Review of a minibinder against a thioredoxin-like protein

The target is a thioredoxin-like protein in the BshC interaction network, or possibly one domain of it. Its sequence is: MKEITTDQEWHDLFKQSDDGPVLLLKHSTTCPISAEAYDEFQSFINSSNENAHTYAMVKVIESRPVSNLISEELGVKHESPQLFILDKKQVKWVDSHFSITKKKIEKALA

The starting design is a 65-residue minibinder: DRLVRLWYRLKSMLIRGYKNGASQDILEDIIDELDAVTRLIRAAGDTGVPQADYDRVDAIKRRVQ

Backbone model:
């Protein structure tokens, strides 16, 4: 998965959602629930066709201005961890905390 | 059990961060995870966290928020 750190990288991902689903994880490197969600997301990526989707992550403390911009532009309350599935510049699915599992990601894309 | 242990880990992180002057963003993200665990503990009917501990956490949350 690609780490984004700038507003431009966020806008590029948003545009890229016109070409197929973009999965974007808001990740906190110091929090235990976020660590578990990261592992679930990575497990999903490892079991997927690597060319099927775009996989990205933003570190919510280190890149907080980008994390805040995402919440503002999508109109979704900040939570951490939080996983978005974006398609055609829309939030197709979003979930947070312990709800972020490999199984739910698979179901949301089915 | 595991949820109660996680709750106390997050409480410890919140107290330590608050006392050490961690940023508002760090404290808010700890609170967000702590609230998520609290919801699961209560949904399960678990009484492993005494009200006094909930009250201490709530006092810190009010100071952060």
């Amino acid at each position: 998965m690609k780490e984004i750190t700038t507003d431009q990288e966020w806008h590029d991902l948003f545009k890229q959602s016109d070409d197929g689903p973009v999965l974007l994880l808001k990740h906190s490197t110091t929090c235990p629930i976020s660590a578990e969600a990261y592992d679930e997301f990575q497990s999903f990526i490892n079991s997927s066709n690597e060319n099927a989707h775009t996989y990205a992550m933003v570190k919510v403390i280190e890149s907080r201005p980008v994390s805040n911009l995402i919440s503002e532009e999508l109109g979704v309350k900040h939570e951490s961890p939080q996983l978005f599935i974006l398609d055609k510049k829309q939030v197709k699915w979003v979930d947070s905390h312990f709800s972020i599992t490999k199984k739910k990601i698979e179901k949301a894309l089915a | 059990d595991r949820l109660v242990r996680l709750w106390y880990r997050l409480k410890s992180m919140l107290i330590r961060g608050y006392k050490n002057g961690a940023s508002q963003d760090i404290l808010e993200d700890i609170i967000d995870e702590l609230d998520a665990v609290t919801r699961l503990i209560r949904a399960a009917g678990d009484t492993g966290v005494p009200q006094a501990d909930y009250d201490r956490v709530d006092a810190i949350k009010r100071r952060v928020q």

The site combines the target's helical residues P32, I33, S34, E36 and R64 with its loop residues T30, C31, V60, I61, H78 to P81, H97 and F98, and the binder meets it with two helices. All structures and changes in binding here come from computation, not measurement. Each step edits the parent, meaning the best design so far, and is judged against it.

Step 1 is I26L, and with it the complex is predicted to be more stable. This helix 2 position rests against target I61 both before and after. Leucine branches farther from the backbone and generally suits a helix better, which may explain a gain with no new partner. The edit is carried forward.

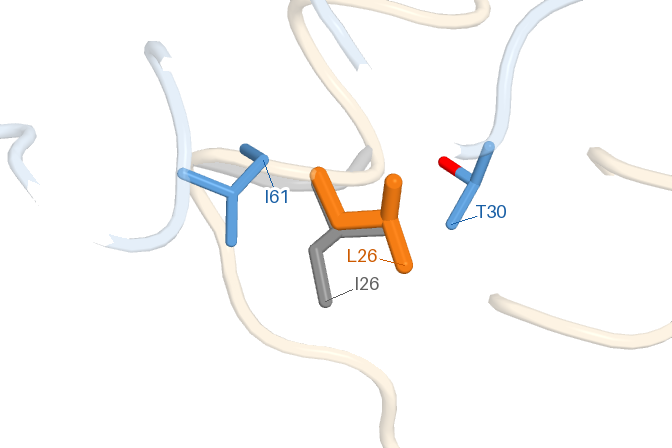
I26L beside target T30 and I61, with the old side chain gray, the new one orange and the target's residues blue. Only one of the repeated predictions is pictured each time, with dashes for its possible hydrogen bonds; the description keeps to bonds found in a majority of the models.

Step 2 is D29E, and the computed outcome is strongly negative for binding. In the parent, D29 on helix 2 forms a salt bridge with target R64 and a hydrogen bond to target H78. Glutamate keeps the charge and adds a methylene, but the variant cannot be placed reliably on the target, so its contacts offer no explanation. The parent stands.

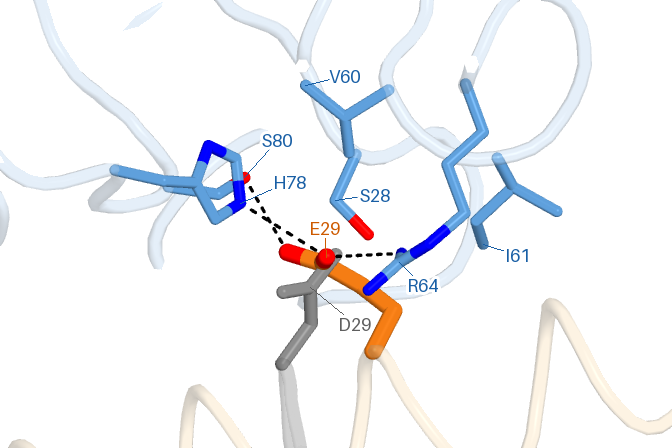
D29E among target V60, I61, R64 and H78.

Step 3, D29H, gives what is seemingly a much weaker binder when modelled with the target. No dependable binding position emerges. Histidine is bulkier than aspartate and mostly neutral, so it presumably cannot replace the charge pairing with target R64. The edit is dropped.

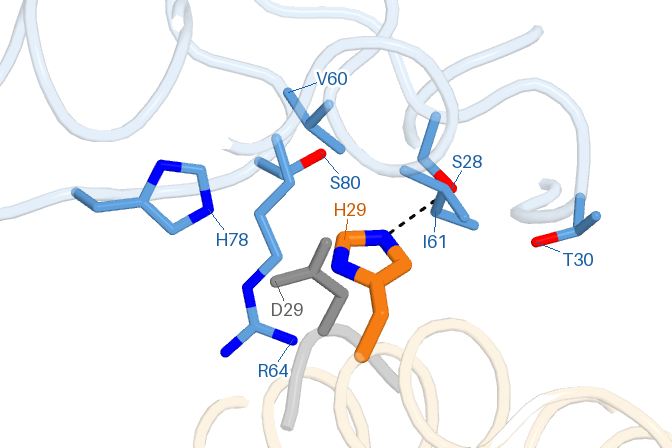
D29H with target I61, R64, H78 and S80.

Step 4, E33R, is predicted to be a large setback. Binder E33, on helix 2, lies against target C31, I33 and P81 and hydrogen-bonds to the backbone of target I33 and S34. Backbone amides near the start of a helix are a natural seat for a carboxylate, and a long, positive arginine is probably a poor match for them. The variant's placement is uncertain, and E33 stays.

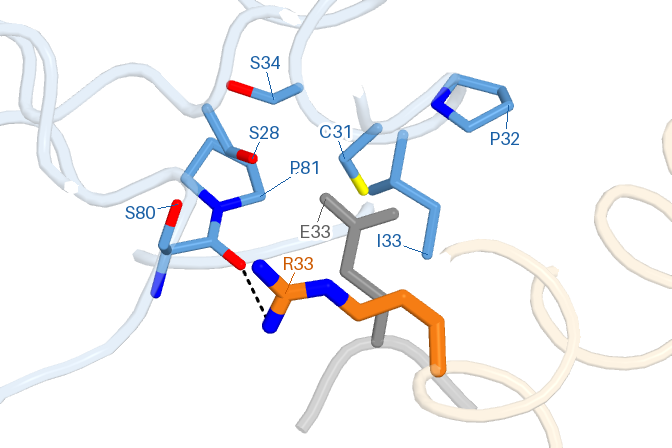
E33R facing target C31, I33, S34 and P81.

Step 5 is L40A, and predicted affinity shows a large improvement over the parent. Alanine at this helix 2 position still touches target F98, as leucine does, and L3 on the binder's helix 1 now reaches that ring too. Less bulk may let the two helices settle around F98 more comfortably. L40A joins the parent.

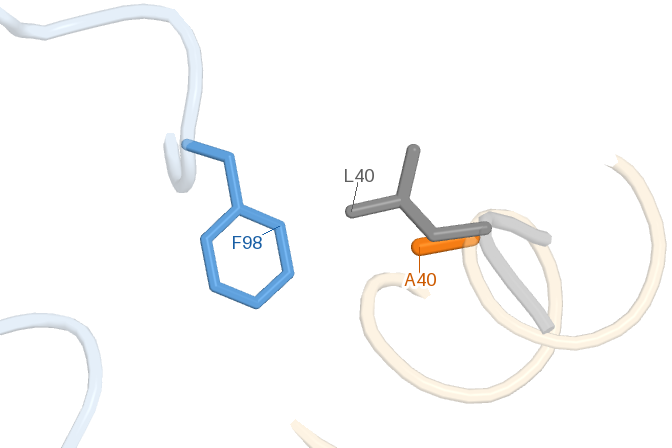
L40A next to target F98.

Step 6 is D1S, and modelled binding holds about steady. The binder's first residue lies in a loop and makes no lasting contact with the target as either aspartate or serine, which fits an outcome indifferent to its charge. The parent keeps D1.

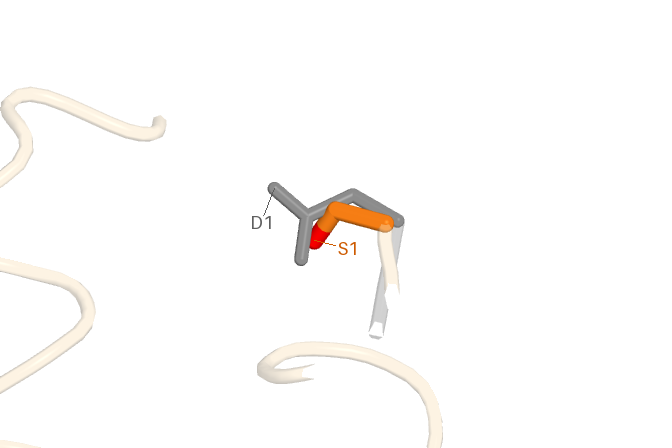
D1S, with no target residue near enough to draw.

Step 7 pairs L10F with E33L, and the complex is expected to be far less stable. On helix 1, position 10 shifts from target P32 to target I33. Binder L33 still touches target C31 and I33, but loses target P81 and the backbone hydrogen bonds. Binder L6 also leaves target F98, and binder M13 leaves target C31 and P32. The missing hydrogen bonds are a plausible cause, although the two edits cannot be separated here. Neither is kept.

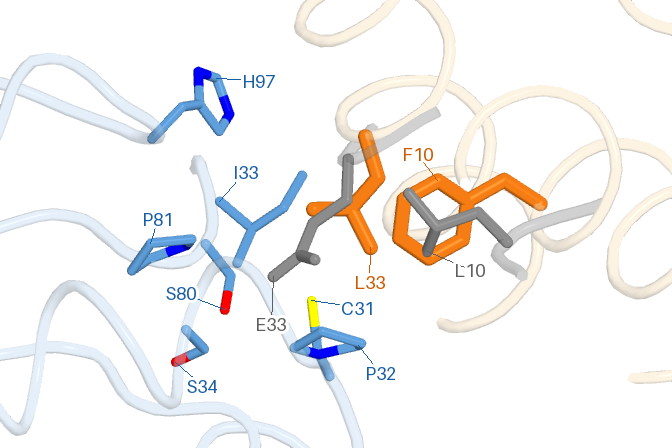
L10F and E33L around target C31, P32, I33 and S34.

Step 8, D25N, computes as strongly unfavorable for binding. In the parent, D25 on helix 2 sits against target R64 and forms a salt bridge with it, while the variant has no trustworthy bound arrangement. Asparagine is nearly the same size but neutral, which suggests that the charge is what matters. D25 stays.

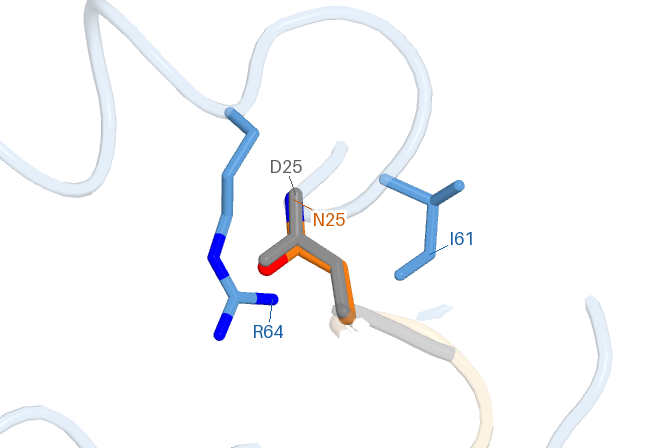
D25N laid onto the parent's pose, near target I61 and R64.

Step 9, D32T, appears in the model to be a much weaker binder. D32 on helix 2 contacts target E79 and H97, and hydrogen-bonds to H97 and the backbone of target S80. Threonine would remove the like-charge pairing with E79, but it may not reproduce those bonds and is less at home in a helix. This remains an inference, since the variant's position is unresolved. The parent is unchanged.

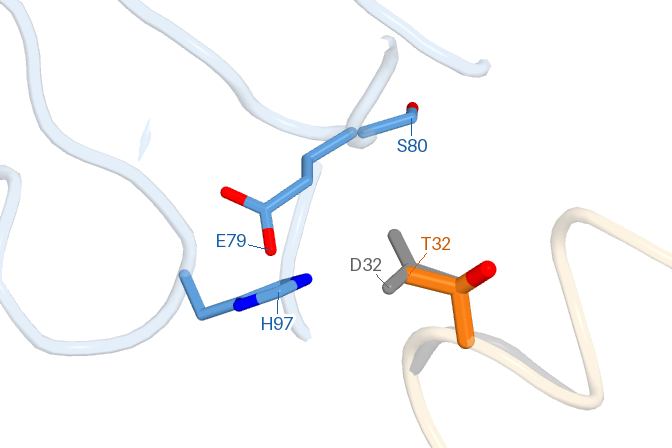
D32T laid onto the parent's pose, with target E79, S80 and H97.

Step 10, L6K, is likely a major setback for predicted binding. L6 on helix 1 spans target P32 and F98, both nonpolar rings. The variant does not dock convincingly, perhaps because a charged amine is costly to bury between them. The edit is set aside.

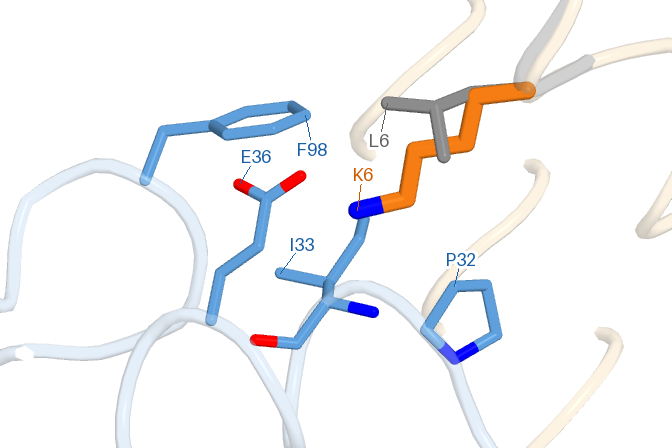
L6K laid onto the parent's pose, beside target P32, I33, E36 and F98.

Step 11 is E33H, and computed affinity declines steeply from the parent. The model settles on no reliable complex. A mostly neutral ring is probably a poor substitute for the carboxylate that engages the backbone of target I33 and S34. E33 is retained.

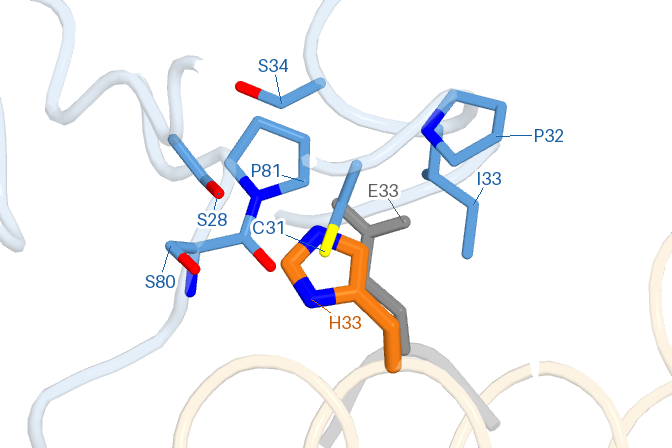
E33H near target C31, I33, S34 and P81.

Step 12 is L6I, and predicted binding improves over the parent. Isoleucine keeps target P32 and F98 and adds target I33. Elsewhere, binder M13 trades target P32 for T30, and binder V37 loses touch with target I33. Taken with L6K, this suggests that the patch prefers a nonpolar side chain and that isoleucine's shape fits it better than leucine's. The edit is carried forward.

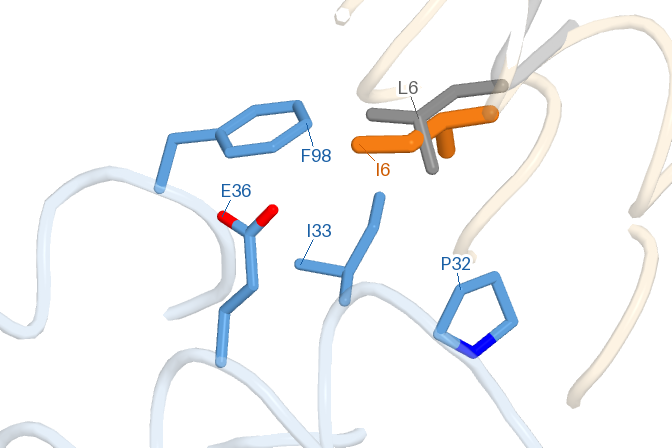
L6I among target P32, I33, E36 and F98.

Step 13 is E33D, with which the modelled complex becomes far less stable. Aspartate still touches target C31 and I33, but loses target P81 and the backbone hydrogen bonds. Binder L10 gains target I33, while binder M13 loses target C31 and binder D32 no longer nestles against target E79 and H97. The charge is unchanged, so glutamate's reach seems to matter as well. The parent stands.

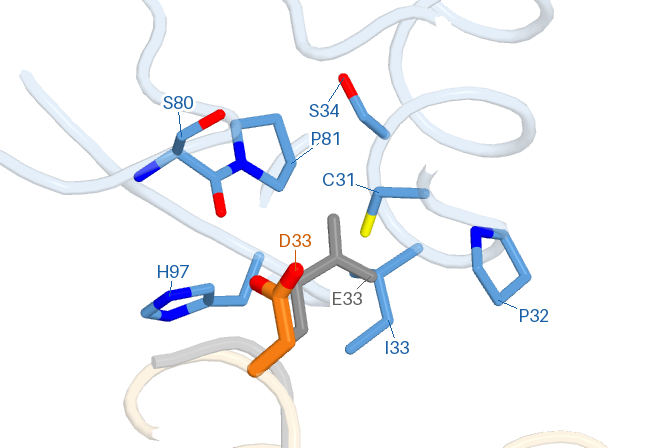
E33D with target C31, I33, S34 and P81.

Step 14 combines L3K and V37A, and the computed outcome is positive for binding. K3 on helix 1 keeps the contact with target F98, plausibly through the hydrocarbon part of its side chain. On helix 2, V37 rests against F98, whereas A37 only grazes target I33 and F98. Trimming near that ring echoes L40A, but neither edit is tested alone, so the gain belongs to the pair. Both are kept.

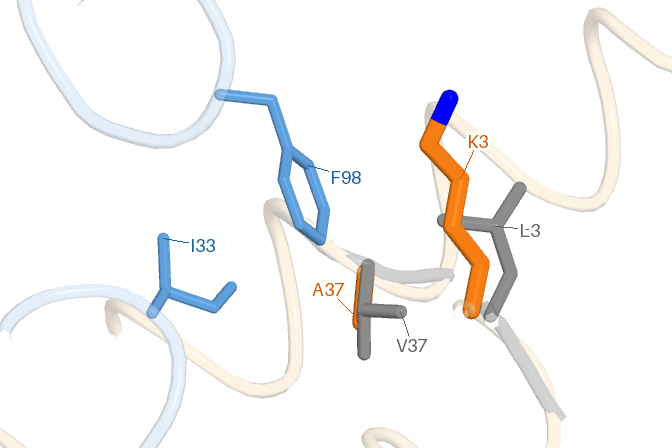
L3K and V37A around target I33 and F98.

Step 15 applies D29E to the current parent, and the modelled variant seems about the same as a binder. E29 preserves the salt bridge to target R64 and the hydrogen bond to target H78, and adds packing against target V60, I61 and H78. Binder E28 also pairs with R64 and binder M13 regains target P32, but binder D32 loses its packing with target E79 and H97, so gains and losses may cancel. The contrast with step 2 suggests that tolerance for the longer acid depends on the rest of the binder, though the contacts do not show how. D29 stays.

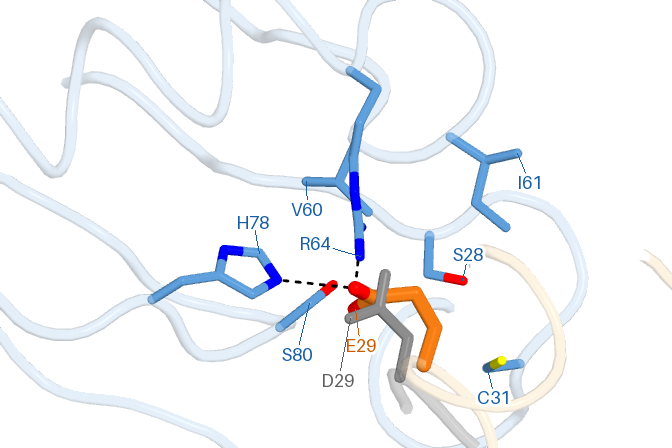
D29E beside target V60, I61, R64 and H78.

Step 16, D32I, is a predicted setback. Isoleucine only brushes target H78, E79, S80 and H97, and its side chain cannot make aspartate's hydrogen bonds. Binder E28 gains a salt bridge to target R64 and binder D29 gains contact with target I61, apparently without making up the difference. As with threonine, losing aspartate's bonds seems to outweigh any relief from the charge of target E79. The edit is not kept.

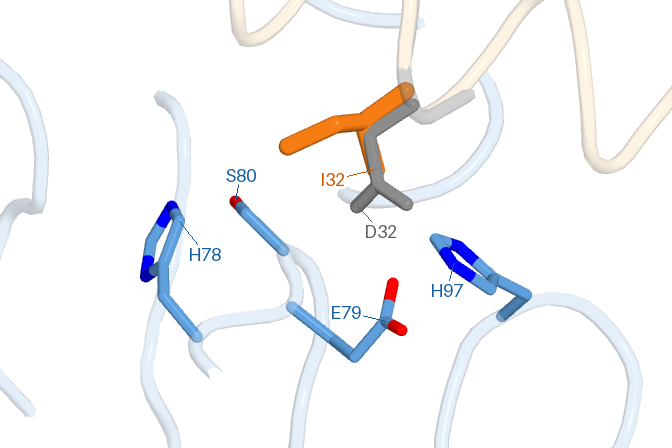
D32I facing target H78, E79, S80 and H97.

The best design overall comes from step 14 and carries L3K, L6I, I26L, V37A and L40A. It is predicted to bind far better than the start, with a confidently modelled interface. Its sequence is: DRKVRIWYRLKSMLIRGYKNGASQDLLEDIIDELDAATRAIRAAGDTGVPQADYDRVDAIKRRVQ

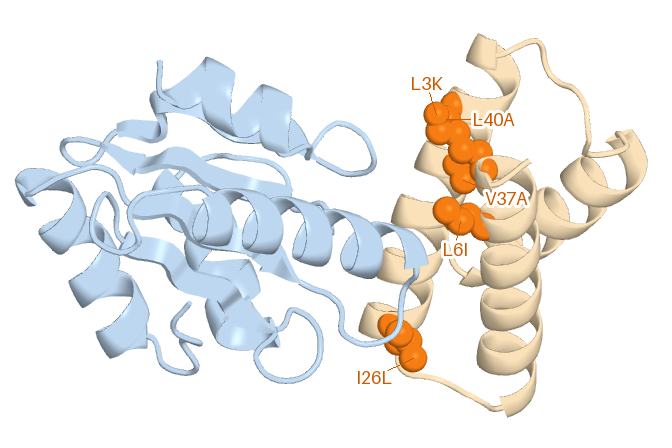
The whole final complex, with the target pale blue, the binder pale orange and the side chains that differ from the start as orange spheres.

Against this target, the predictions favor a row of acids on the binder's helix 2. Position 33 needs glutamate for the backbone of target I33 and S34, and even aspartate falls well short. Position 32 prefers aspartate for target S80 and H97, despite the nearby target E79. Binder D25 and D29 pair with target R64, with glutamate at 29 tolerated in only one of the two backgrounds tried. Every variant that removes one of these charges is predicted to bind less well.

Around those acids, the predictions favor closely fitted nonpolar contacts: leucine at binder position 26 against target I61, isoleucine at 6 against target P32, I33 and F98, and alanine in place of the bulkier leucine at 40 beside target F98. Binder K3 and A37 are supported only as a pair. The changes to avoid are lysine at position 6, a return to bulk at 40, and neutral or positive replacements for the four acids.